# Nanobody variants against a MoaF-like domain

A methionine projected from a loop of the target, a MoaF-like domain-containing protein from Pseudonocardiaceae, into a hydrophobic patch on the starting nanobody. All structures and outcomes described here are computed predictions, plausible but unverified by measurement.

Target sequence: MAAQLVGKTFAADLGPLQVRCTYESATRMTFVVTSGAGMTADGHTETVDVEIVEIRPQVYLVSWQEADGATVVHVEDLAASTLQSIVTLDGRLHRLTGTIKEI

Starting nanobody, numbered sequentially along its chain: EVQLVESGGGLVQTGDSLRLSCAASGSSQGFLAVAWFRQAPGKQRELVARVSRGDGTEYADFAKVRFTISRDTAKQTVYLQMSSLRPEDTAVYYCAVLVGSNIYWGQGTQVTVSS

That methionine, target M39, was surrounded by binder A33, A35, F37, R50, A96, L98 and I103. The binder's CDR1 lay against the target strand carrying H94, R95 and L96, while CDR2 reached target T40, E66 and D68.

## CDR1 and CDR2 along the target's strands and loops

For Q29L, predicted binding was much lower than for the starting design. Binder Q29 in CDR1 had hydrogen-bonded to the backbone of target R95. A leucine side chain cannot make such a bond, which may have mattered, but the variant could not be placed reliably on the target.

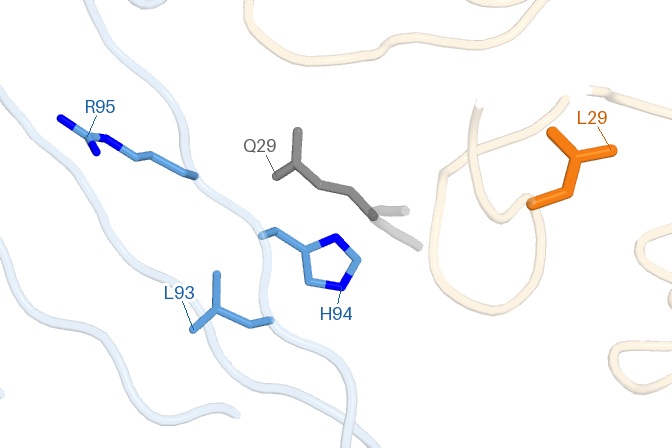
Q29L laid onto the earlier pose, with the old side chain in gray, the new one in orange, and target L93, H94 and R95 in blue. Here and below, any dashes link polar atoms that lie close in one sampled model; the text follows the consensus of the predictions, so the two can differ.

The expected effect of Q29D with R53I on affinity was beneficial. Binder D29 kept the backbone bond to target R95 and added packing and a salt bridge, as suits an acid beside arginine. In CDR2, I53 traded the old salt bridges with target E66 and D68 for hydrophobic contact with target L89. Binder S28, G30 and D55 gained hydrogen bonds to target R95, L93 and A41, respectively. Neither mutation could be credited alone, and both entered the best design so far.

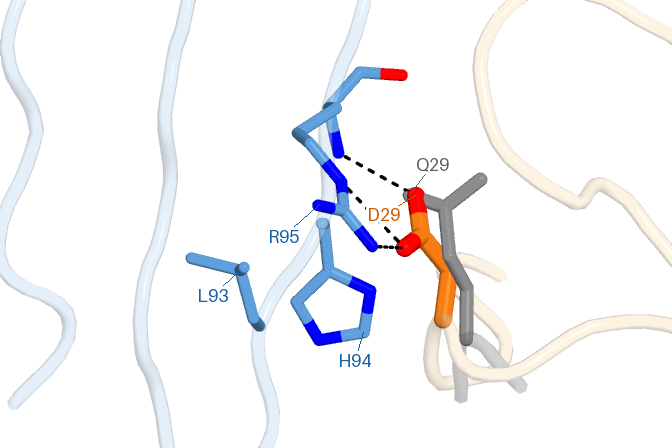
Q29D beside target L93, H94 and R95.

The next variant carried D29E and D55G, and the computed verdict was destabilizing for binding. The longer binder E29 retained only the backbone bond to target R95, while G55 gave up the aspartate's packing and hydrogen bonds with target A41 and H44. The backbone bond between binder G30 and target L93 also disappeared. Either mutation could have been responsible.

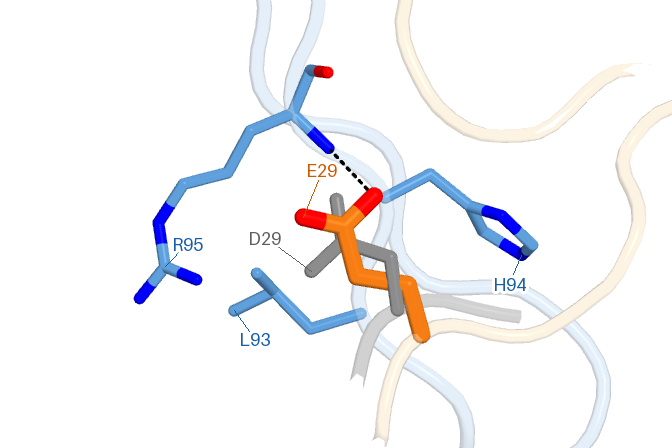
D29E near target L93, H94 and R95.

With D55E, the modelled association seemed to hold. Binder E55 kept the bond to the target A41 backbone and rested against target T40 instead of engaging H44. The exchange was apparently even, and D55 stayed.

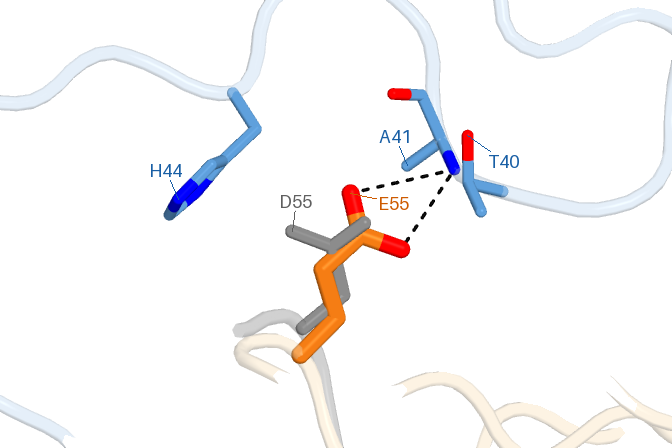
D55E with target T40, A41 and H44.

The L32A variant was compared with the best design so far, and its predicted binding was much worse. Binder L32 in CDR1 had nestled against target H94 and L96, whereas alanine only grazed H94. Binder F37 and L98 also lost contact with target M39. A methyl group was probably too small to cover this part of the strand.

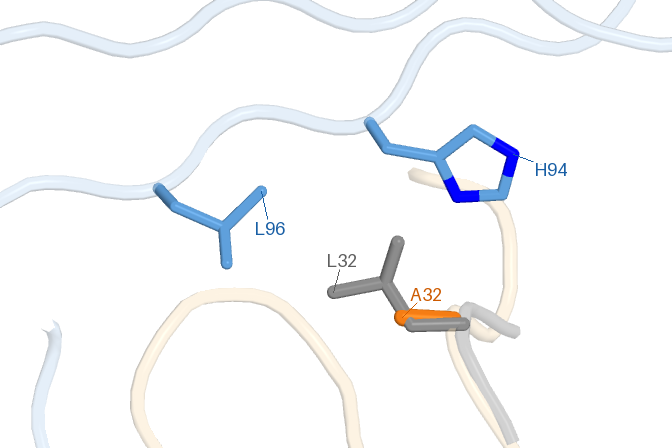
L32A opposite target H94 and L96.

G30N with L98V gave a binder predicted to be far looser than the best design so far. Binder G30 had used its backbone to bond with target L93 and H94, and L98 in CDR3 had lain against target P16 and M39. No dependable bound arrangement emerged. Crowding at the glycine site and the shorter reach of valine were both possible causes.

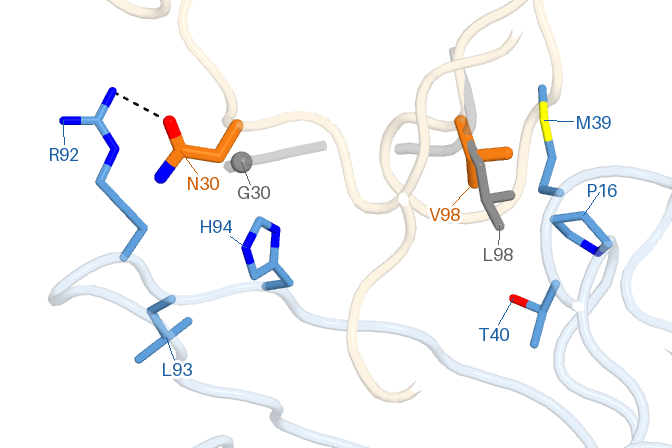
G30N and L98V with target P16, M39, T40, R92, L93 and H94.

## CDR2 and the methionine loop

For G54W, predicted binding was higher. Binder G54 had only skimmed target H44 and D68, but tryptophan packed against target L17, T40 and H44, probably filling space that glycine left empty. Binder S52 and D55 gained hydrogen bonds to target T40, although binder F37 lost contact with target M39. W54 was carried forward.

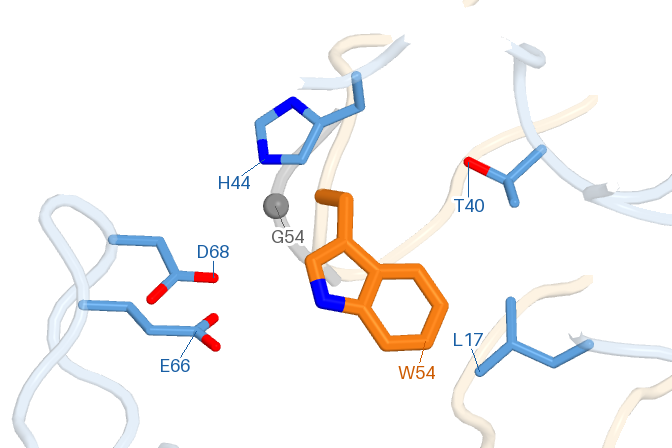
G54W among target L17, T40, H44, E66 and D68.

From D55G with G100S, no appreciable effect on affinity was expected. Binder G55 lacked the aspartate's bonds to target T40 and A41, and position 100 in CDR3 remained at the fringe of target R95 and L96. Binder L98 picked up packing with target P16 and M39, perhaps in compensation. Neither mutation was kept. The tolerance of G55 hinted that D29E had caused the earlier decline, though the surrounding sequence now differed.

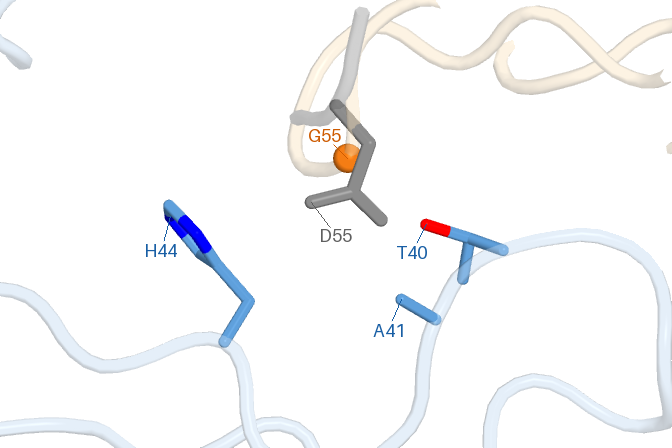
D55G beside target T40, A41 and H44.

The next change was R50P, and the computed verdict was strongly destabilizing for binding. Binder R50 had hydrogen-bonded to the target G38 backbone and stretched along M39 and T40. Proline kept only the M39 contact. It cannot donate that hydrogen bond, and its ring may also have strained the binder's own strand.

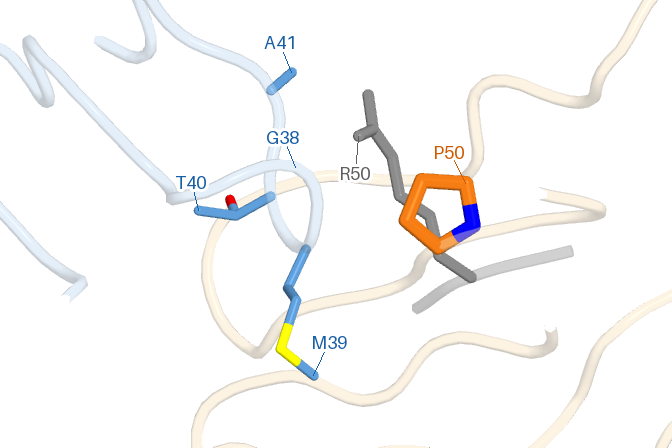
R50P against target G38, M39, T40 and A41.

## CDR1 and CDR3 at the target's R92–T97 strand

With S28K, the modelled association appeared about the same. Binder S28 had formed hydrogen bonds with target R92 and R95, while lysine merely brushed R95. Those bonds apparently contributed little, and S28 remained in place.

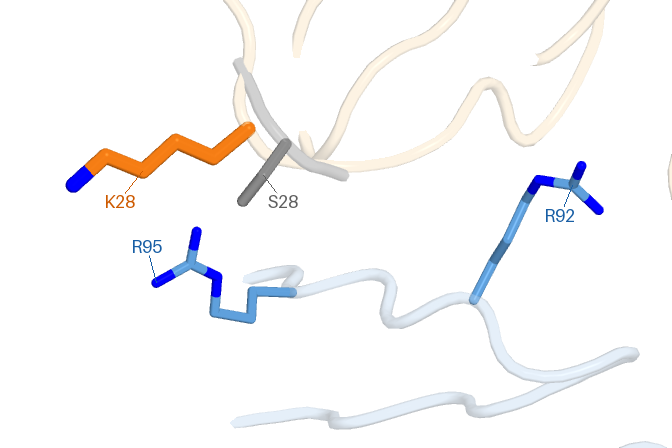
S28K near target R92 and R95.

The variant combining V99A and S101N was predicted to bind better than the best design so far. Binder position 99 made no lasting target contact in either form. Binder S101 had bonded to the target T97 backbone; N101 kept that bond, added others to T97 and the target L14 backbone, and packed against target L96 and T97. The gain came despite binder D29 losing its hydrogen bond and salt bridge to target R95. The longer amide, both donor and acceptor, was a plausible contributor but was not tested alone. Both mutations were kept.

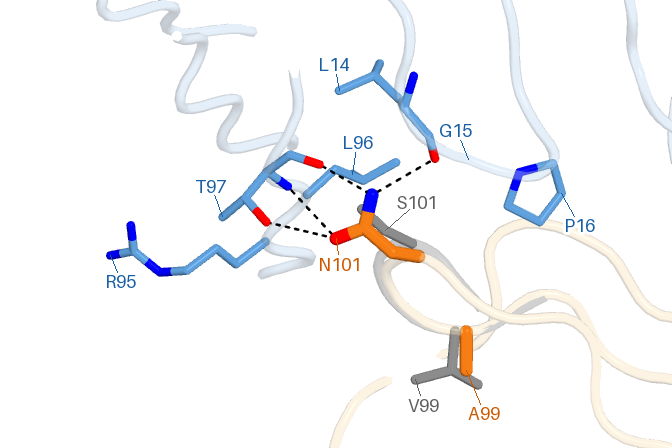
S101N and V99A with target L14, G15, P16, R95, L96 and T97.

## The target's T40–A41 edge and the surrounding interface

S52L with D55T left the binder likely far looser, in the model, than the best design so far. Binder L52 touched target T40 and A41 but lost serine's hydrogen bond to T40. Binder T55 lay against target H44 without the aspartate's bonds to T40 and A41. Removing these polar links together may have outweighed the bonds gained elsewhere.

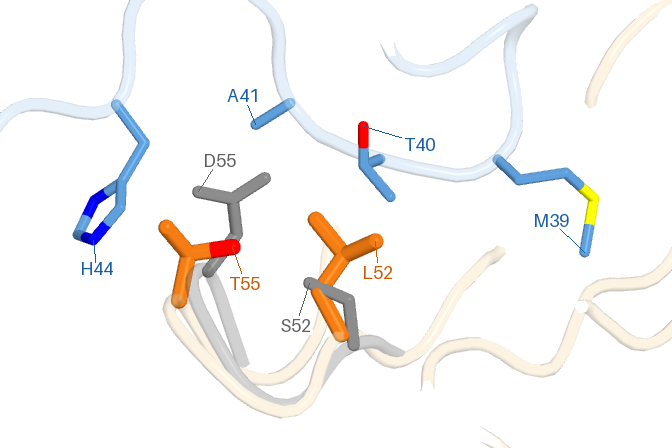
S52L and D55T beside target M39, T40, A41 and H44.

For S52Y, computed binding was higher. Binder Y52 exchanged serine's bond to target T40 for one to the A41 backbone and packed against both residues, suggesting that a ring tipped with a hydroxyl suited this loop. Binder D29 recovered its bonds to target R95, and binder G30 its bond to target L93, while binder D55 lost its bonds to the loop. Y52 joined the best design so far.

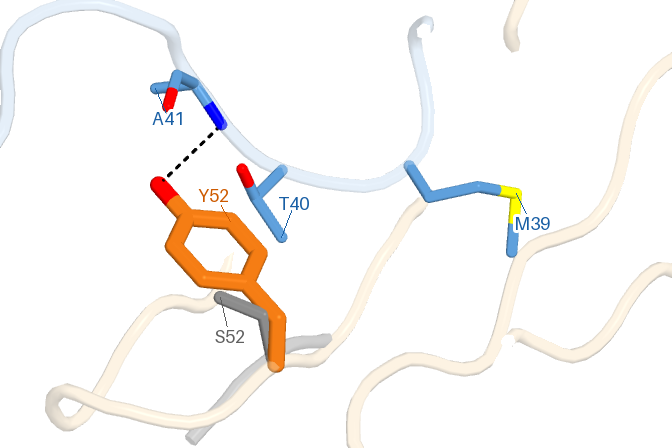
S52Y alongside target M39, T40 and A41.

The next variant paired F31S with N101R, and the predicted verdict was strongly destabilizing for binding. Binder F31 had scarcely reached target H94, whereas binder N101 had bonded with target L14 and T97. The new complex was too uncertain for its contacts to explain the result. Arginine may have been too long for the site, or serine may have left CDR1 less well supported.

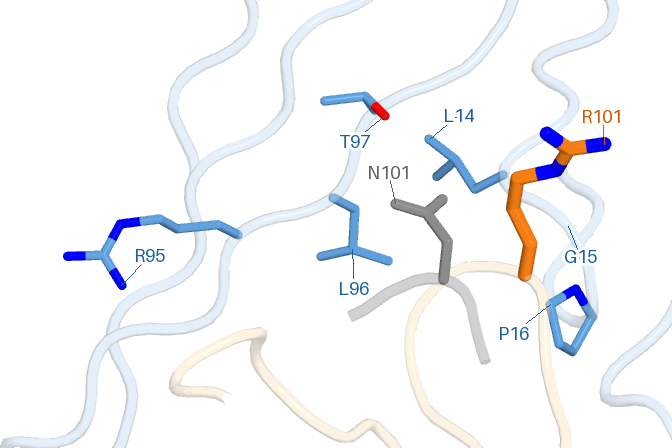
N101R laid onto the earlier pose, with target L14, G15, P16, R95, L96 and T97.

With Y52L and I53N, the modelled association seemed to deteriorate sharply. Binder L52 still met target T40 and A41 but lacked tyrosine's hydrogen bond, and N53 put a polar amide against hydrophobic target L89. Neighbouring binder W54 lost its packing with target F31 and its bond to target E66. Either mutation could have unsettled CDR2.

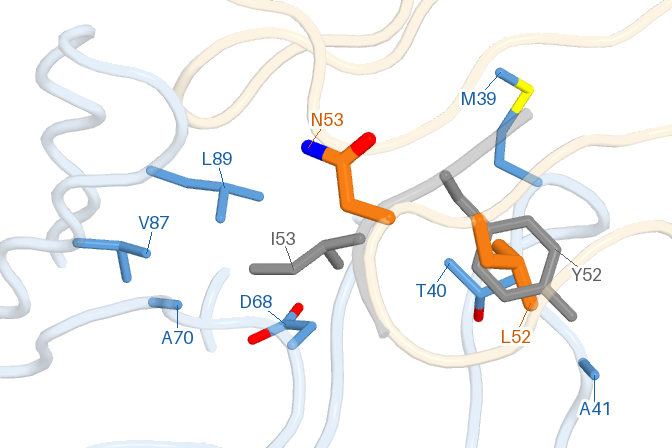
Y52L and I53N among target M39, T40, A41, D68, A70, V87 and L89.

The variant carrying G30T and L98R was set against the best design so far, and its computed binding was much worse. Binder G30 had paired backbone to backbone with target L93, and binder L98 had covered target P16 and M39. The variant found no trustworthy placement. A branched residue may have hindered the backbone pairing, or a charge may have suited the hydrophobic patch poorly.

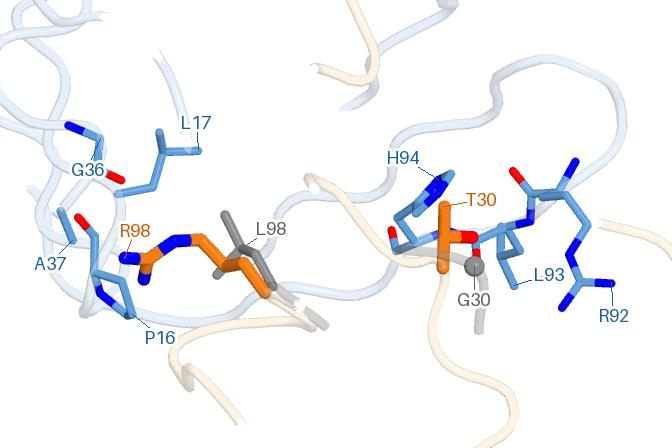
G30T and L98R laid onto the earlier pose, with target P16, L17, G36, A37, R92, L93 and H94.

## The whole interface

The best design overall carried Q29D, S52Y, R53I, G54W, V99A and S101N. It was predicted to bind far better than the starting nanobody, with a confidently modelled interface.

Final sequence: EVQLVESGGGLVQTGDSLRLSCAASGSSDGFLAVAWFRQAPGKQRELVARVYIWDGTEYADFAKVRFTISRDTAKQTVYLQMSSLRPEDTAVYYCAVLAGNNIYWGQGTQVTVSS

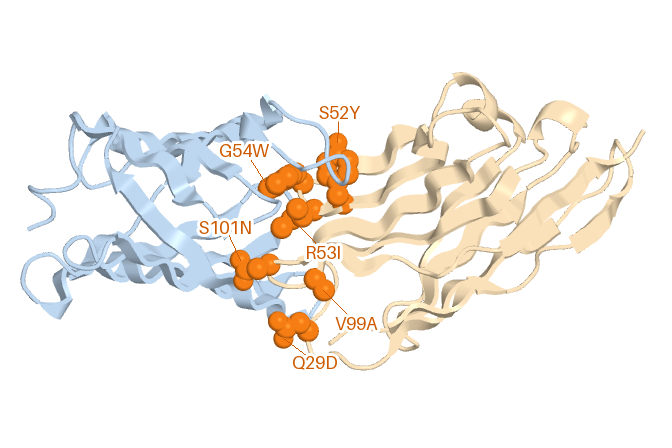
The final complex, with the target in pale blue, the binder in pale orange, and side chains that differ from the start as orange spheres.

The predictions favor a binder that wraps target M39 in nonpolar side chains, here A33, A35, F37, A96, L98 and I103, while binder R50 bonds to the backbone of the same loop. Along the target's R92–T97 strand, they favor a short acid at binder position 29, glycine at 30, leucine at 32 and a hydrogen-bonding amide at 101. In CDR2, they favor tyrosine at 52 to pack and bond with target A41, a hydrophobe at 53 facing target L89, and tryptophan at 54, which ended up against target F31, V33, T40 and H44 and bonded to E66.

Binder positions 28, 55 and 100 appeared more tolerant. The predictions argue most directly against leucine at 29, alanine at 32 and proline at 50. On the less certain evidence of paired mutations, they also discourage replacing binder G30, F31 or L98, and placing glutamate at 29, leucine at 52, asparagine at 53 or arginine at 101.